# Side-chain swaps in a minibinder against a Suppressor of fused-like protein

The target was a Suppressor of fused-like domain-containing protein from Corynebacterium.

Target sequence: MKRDDTIYWIDQLLPAELQTSDRVVTADLGDGQRVAVTVGFADVDTGLVTVEDGTDVRSELIIVGRATEQQLTSVLHAAWAAFEGGDLPAQPGTLLPQLDADLEGVSVAHGICVPPYLWGGEVPRVTEDERLTVLLQLVMLTDAEYAYAAEEGAAALQQALGEAGIDLLDWQR

Starting binder sequence: KKIKFSFASSWKEVLSEIKNKYPTEEQLKYKNLGDYYEELLKKFGIDIDDFFNIVKGLGGKKPKYKKSEDYYIN

Predicted complex (target, then binder):
Amino acid sequence: MKRDDTIYWIDQLLPAELQTSDRVVTADLGDGQRVAVTVGFADVDTGLVTVEDGTDVRSELIIVGRATEQQLTSVLHAAWAAFEGGDLPAQPGTLLPQLDADLEGVSVAHGICVPPYLWGGEVPRVTEDERLTVLLQLVMLTDAEYAYAAEEGAAALQQALGEAGIDLLDWQR
Amino acid sequence: KKIKFSFASSWKEVLSEIKNKYPTEEQLKYKNLGDYYEELLKKFGIDIDDFFNIVKGLGGKKPKYKKSEDYYIN
Repeated sequence: MKRDDTIYWIDQLLPAELQTSDRVVTADLGDGQRVAVTVGFADVDTGLVTVEDGTDVRSELIIVGRATEQQLTSVLHAAWAAFEGGDLPAQPGTLLPQLDADLEGVSVAHGICVPPYLWGGEVPRVTEDERLTVLLQLVMLTDAEYAYAAEEGAAALQQALGEAGIDLLDWQR
Repeated sequence: KKIKFSFASSWKEVLSEIKNKYPTEEQLKYKNLGDYYEELLKKFGIDIDDFFNIVKGLGGKKPKYKKSEDYYIN
């Protein structure tokens, strides 16, 4: 999709007014939480296709956190650059090290891709003639969480975090 | 050209419809990414829907969304 079409799509999905910046839109969700979504990440080929006919599968990245607009934007730019480097599919379970180059005063440094959870488990998507675009969520991890996922796998990490009751929106944990 | 905004019922549904363009040897054993991830999560006793419960700190408000619509771009 064109930039304006992508912004229109995201505006239909979020309950708050969008602020636009360089290749990202943001919104305040209330209770100290902000959301950011990439605009144009769908143009990056990360190696996914449909089973039926081999149609390109692309994504826009969404992140939610108790963080500033600038912090969320910085992490999305870093994730975007990591995927442009190649070899990483934009799908649930993908680990992204060292997204923290422009972050200060936070405990998180790395990321993991997960399904989006703002729509009750449903996944926003766009169907075009030659492309399927889906939302994919990014969650930030501490060094210890990332190391555990890299050694034991993303599923083992999820189980351990759930059992410990960890608040993933807390970037001071 | 025709652009359609919609929702998949879950990423589990999305995963069942997609594959890697250049799969690993392990991924080649499965018809789609959904079968691959389901097997992986089952080894840890985790349903894919339970994987997403880790976000308990989210504000809990459900955003508005639209029904699936056909859009034409001129």

All structures and binding effects described here were computed, not measured, and would need testing in the laboratory.

## I3M

I3, in the binder's first strand, lay against target M1 and E128. The predicted affinity of the I3M variant, set against the starting design, came out about even. Methionine also reached target D5 and V126, but binder F5 lost touch with target M1, so gains and losses may have cancelled. The swap was not kept.

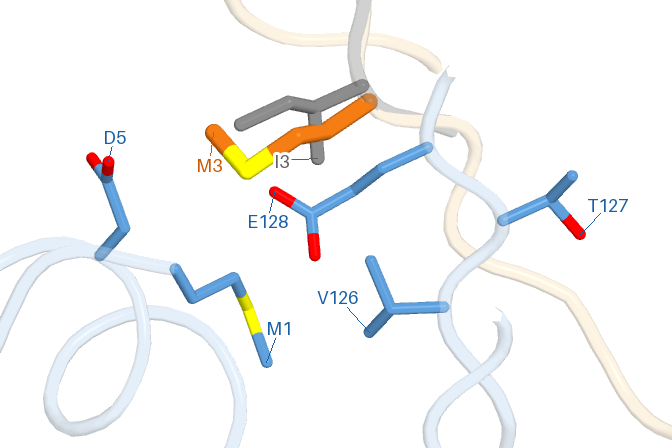
I3M, with the old side chain in gray, the new one in orange and target M1, D5, V126, T127 and E128 in blue. Only one of the repeated predictions is pictured each time, with dashes for its possible hydrogen bonds; some don't hold up in repeat predictions, and the text doesn't count them.

## K19W

K19, in the binder's second strand, made a backbone hydrogen bond with target V49 and rested against V49 and V51. Carrying K19W, the binder was predicted to be weaker than the starting design. Tryptophan kept the backbone bond but lost the packing on both valines, suggesting that a bulky ring fitted them less well than a flexible chain. Lysine stayed.

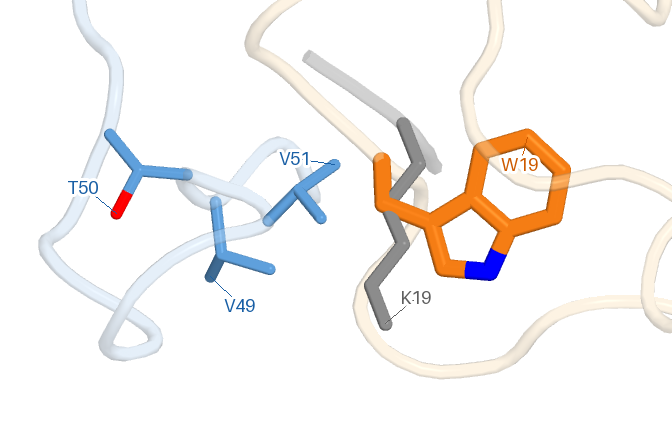
K19W beside target V49, T50 and V51.

## F52L and V55F

In the binder's fourth helix, F52 touched target P115 and V55 touched target Y117. Where F52L and V55F were made together, predicted affinity climbed. L52 met target P92, while F55 settled among target V114, Q158, L161 and L168. Filling this largely nonpolar patch with a ring plausibly helped, although neither swap was tested alone. Both were carried forward in the best design so far.

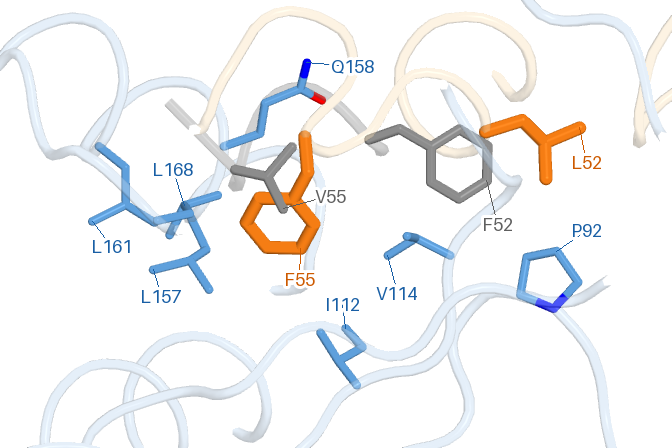
F52L and V55F near target P92, V114, Q158, L161 and L168, with the old binder laid onto the new pose.

## E17Y and Y37T

E17, in the binder's first helix, formed a salt bridge with target R125 and a backbone hydrogen bond with V51. Y37, in its third helix, touched and hydrogen-bonded to target Q91. With E17Y and Y37T introduced, modelled affinity held roughly steady.

Y17 kept the backbone bond, hydrogen-bonded to target R125 and reached L132, whereas T37 made no lasting contact. One swap may have offset the other, and neither was kept.

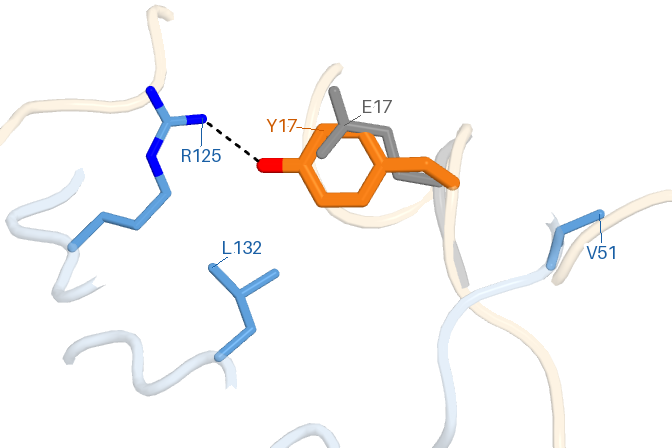
E17Y beside target V51, R125 and L132.

## K4E

K4, in the binder's first strand, paired with target T127 through a backbone hydrogen bond. K4E seemed to leave computed affinity about where it was. The bond persisted, and the charge reversal probably mattered little because the contact ran through the main chain. The swap was set aside.

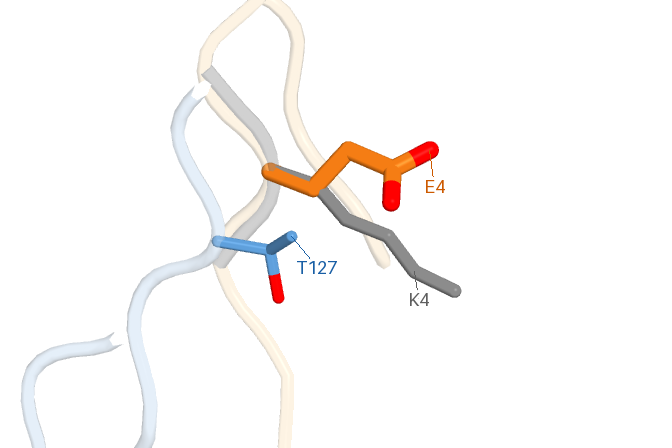
K4E beside target T127.

## S10R and E17D

Binder loop residue S10 only grazed target G121 and V123, while binder E17 bonded to target R125 and the backbone of V51. The predicted affinity of the variant with S10R and E17D, set against the best design so far, came out far behind.

The complex could not be modelled reliably, so no contacts could explain the loss. Arginine might have crowded the interface, or the shorter aspartate might have fitted poorly, but the effects could not be separated. Both swaps were dropped.

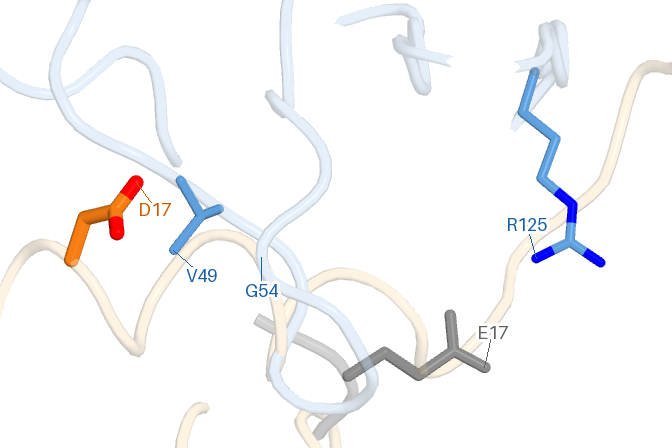
E17D near target V49, G54 and R125, with the variant laid onto the earlier design's pose.

## A8Y

A8, in the binder's first strand, paired with the backbone of target V123 and touched R125. Carrying A8Y, the binder was expected to bind much like the best design so far. Tyrosine added contacts with target L132 and V134, but binder V14 shifted from target V134 to V123, and binder E17 lost its salt bridge. The ring apparently traded one set of interactions for another, and alanine stayed.

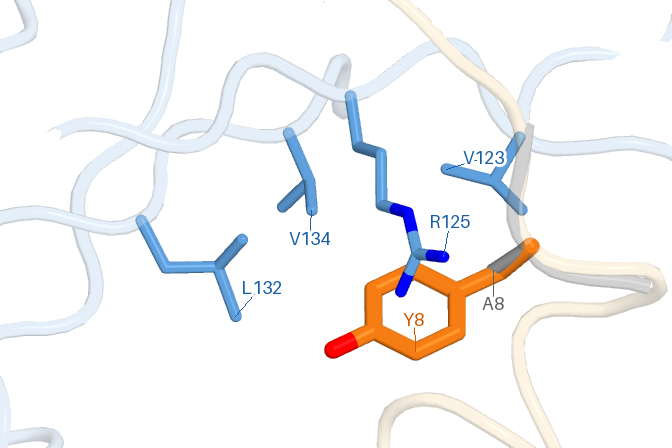
A8Y among target V123, R125, L132 and V134.

## F7L and L33F

F7, in the binder's first strand, nestled among target L13, W119, E122, V123 and P124. L33, in its third helix, only brushed target L48 and Q91. Where F7L and L33F were made, predicted affinity slipped.

L7 retained only target E122 and P124, while F33 took over contact with target Q91 from binder Y37. Removing a well-surrounded ring was a likely cause, though the rearrangement at Q91 could have contributed. Neither swap was kept.

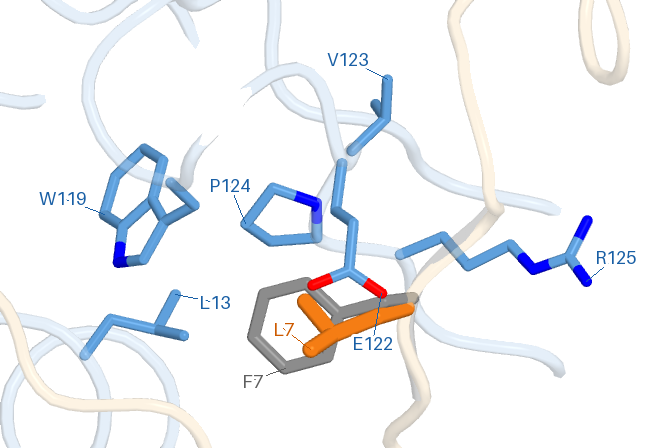
F7L among target L13, W119, E122, V123 and P124.

## Y65F

Y65, in a binder loop, lay against target L14, P15 and L118. With Y65F introduced, the computed affinity of the binder for the target rose. Phenylalanine kept those neighbours, added target L29 and W119, and formed a backbone hydrogen bond with L118. Losing the hydroxyl, which is costly to bury without a partner, probably let the ring sit more snugly on this nonpolar surface. Y65F joined the best design so far.

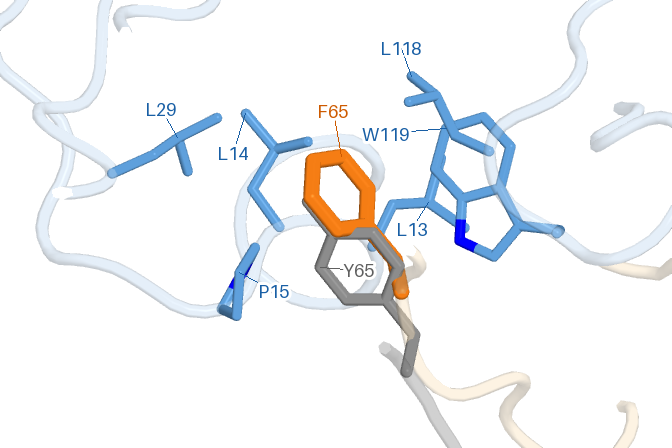
Y65F among target L14, P15, L29, L118 and W119.

## F51I and N53E

In the binder's fourth helix, F51 touched target P92, and N53 had no stable target partner. F51I and N53E together appeared to leave predicted affinity lower. I51 met target A155 and Q158 instead of P92, and E53 stayed out of contact. Binder L58, K62 and P63 also lost contacts, hinting that the helix and following loop had shifted. Either swap could have been responsible, and both were dropped.

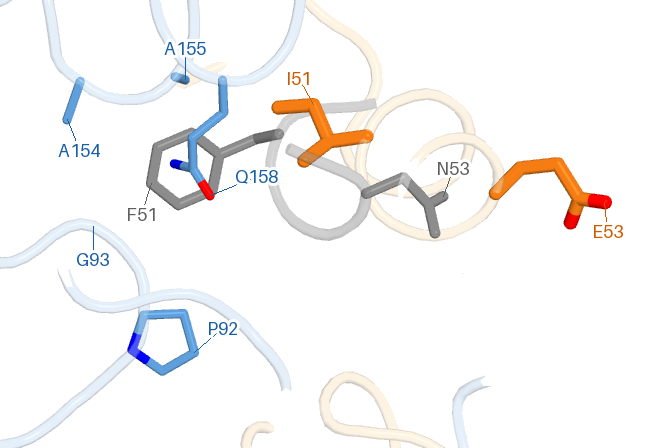
F51I and N53E, shown with target P92, A155 and Q158.

## K19R

Binder K19 still lay across target V49 and V51, bonded to the V49 backbone. The modelled affinity of the K19R variant, set against the best design so far, came out behind. Arginine made the same local contacts, so these did not explain the result, although elsewhere binder F55 lost touch with target L161. Lysine was retained.

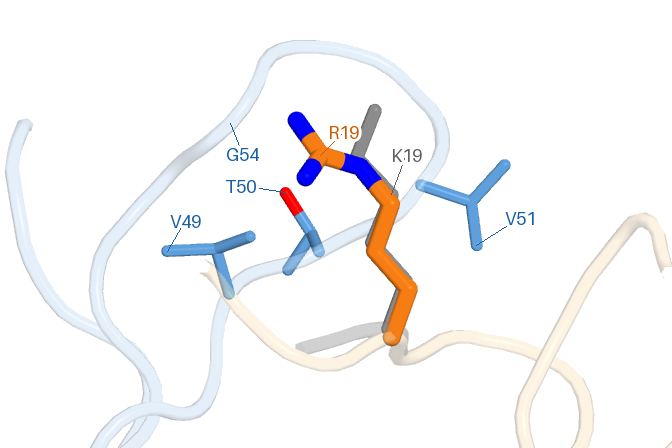
K19R beside target V49, T50, V51 and G54.

## K21N

Binder loop residue K21 formed salt bridges with target D45 and D56, bonded to the G47 backbone, and touched G47 and V49. Carrying K21N, the binder was predicted to be little different from the best design so far. Asparagine kept the backbone bond and the V49 contact but lost both salt bridges, which perhaps contributed little because water competes for surface charges. The swap was not adopted.

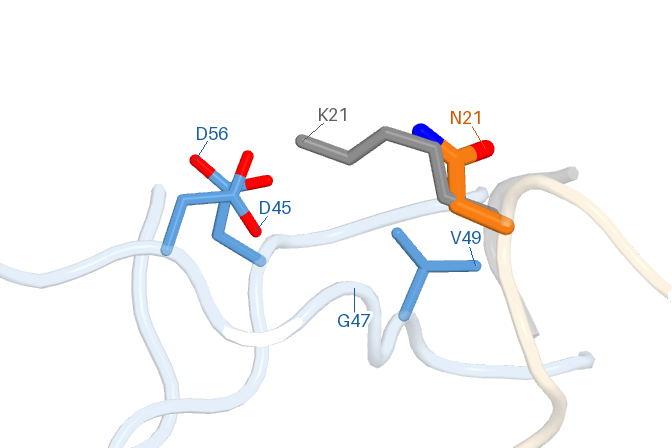
K21N near target D45, G47, V49 and D56.

## Y71F

Y71, in the binder's third strand, rested on Y8 and Q12 of a target helix. Where Y71F was made, predicted affinity was essentially preserved. Phenylalanine touched the same two residues, suggesting that the hydroxyl neither helped nor hindered here. Tyrosine stayed.

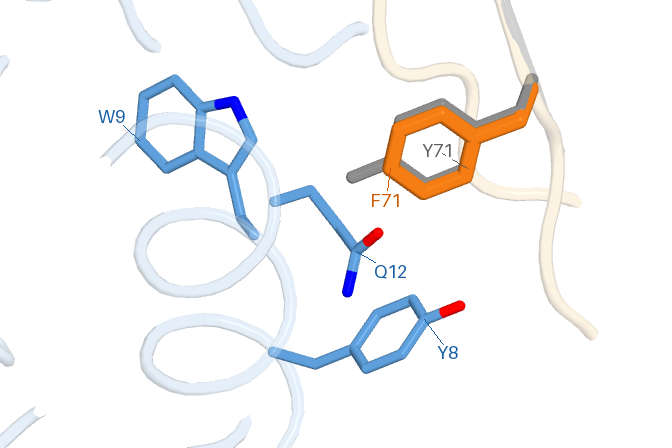
Y71F beside target Y8, W9 and Q12.

## G60P

G60, in the loop after the binder's fourth helix, made no persistent target contact. With G60P introduced, modelled affinity rose. Proline touched target L169, and new hydrogen bonds linked binder F51 to target Q158 and binder K62 to target Q33, while a few packing contacts were lost or gained elsewhere. Because proline restricts the backbone, it may have held the loop in a suitable shape as well as adding nonpolar contact. The swap was carried forward.

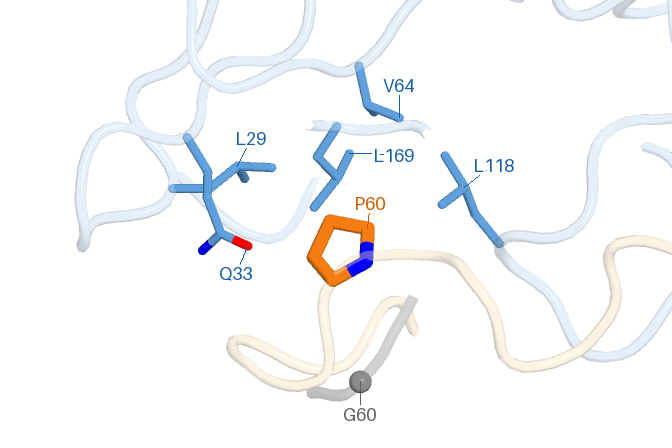
G60P near target L29, Q33, V64, L118 and L169, with the old binder laid onto the new pose.

## K19R again

K19R was also made in the design carrying P60, where binder K19 had the same contacts with target V49 and V51. The swap seemed to leave computed affinity about where it was. Arginine again reproduced lysine's contacts, which gave no reason for the difference from its earlier result. It was not kept.

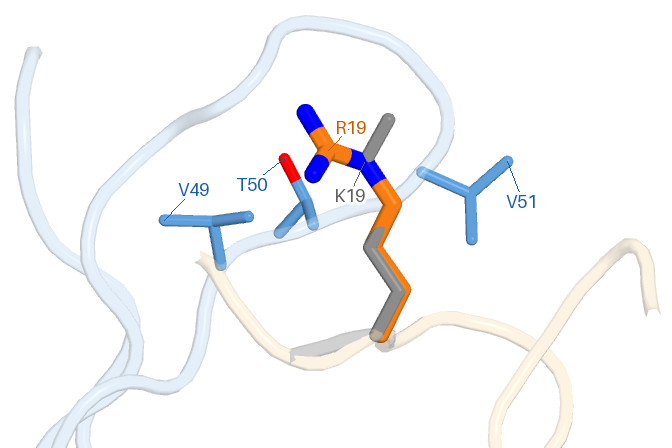
K19R beside target V49, T50 and V51.

## The resulting design

The best design overall carried F52L, V55F, G60P and Y65F, and was predicted to bind far better than the start, in a confidently modelled complex.

Final binder sequence: KKIKFSFASSWKEVLSEIKNKYPTEEQLKYKNLGDYYEELLKKFGIDIDDFLNIFKGLGPKKPKFKKSEDYYIN

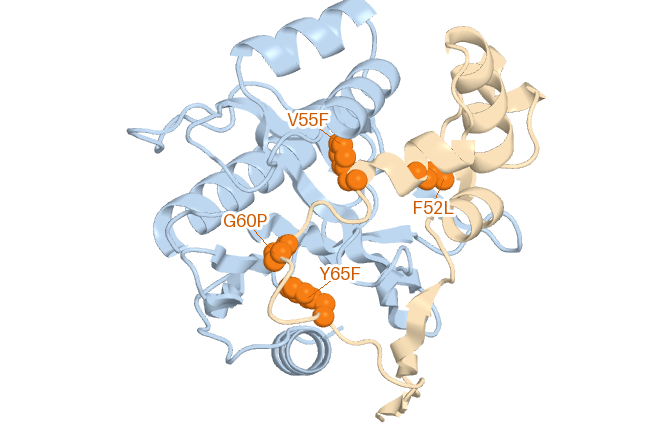
The whole final complex, with the target in pale blue, the binder in pale orange and the side chains that differ from the start as orange spheres.

## What the target wanted from a binder

The predictions favored a binder that paired two strands with the target's backbone and covered nearby nonpolar patches. Binder K4, S6 and A8 bonded to target T127, R125 and V123, while binder E17, K19 and K21 bonded to target V51, V49 and G47. Binder W11, never varied, sat among target P92, P115, P116, V123, V134 and L136.

The preferred binder side chains were phenylalanine at 55 together with leucine at 52, proline at 60, and phenylalanine rather than tyrosine at 65. Lysine suited position 19, where arginine was at best equal. Positions 3, 4, 8, 21 and 71 tolerated the swaps tried without predicted gain.

The predictions argued against tryptophan at 19 and, most strongly, against S10R with E17D. They also favored keeping the rings of binder F7 and F51, although that evidence came only from paired swaps.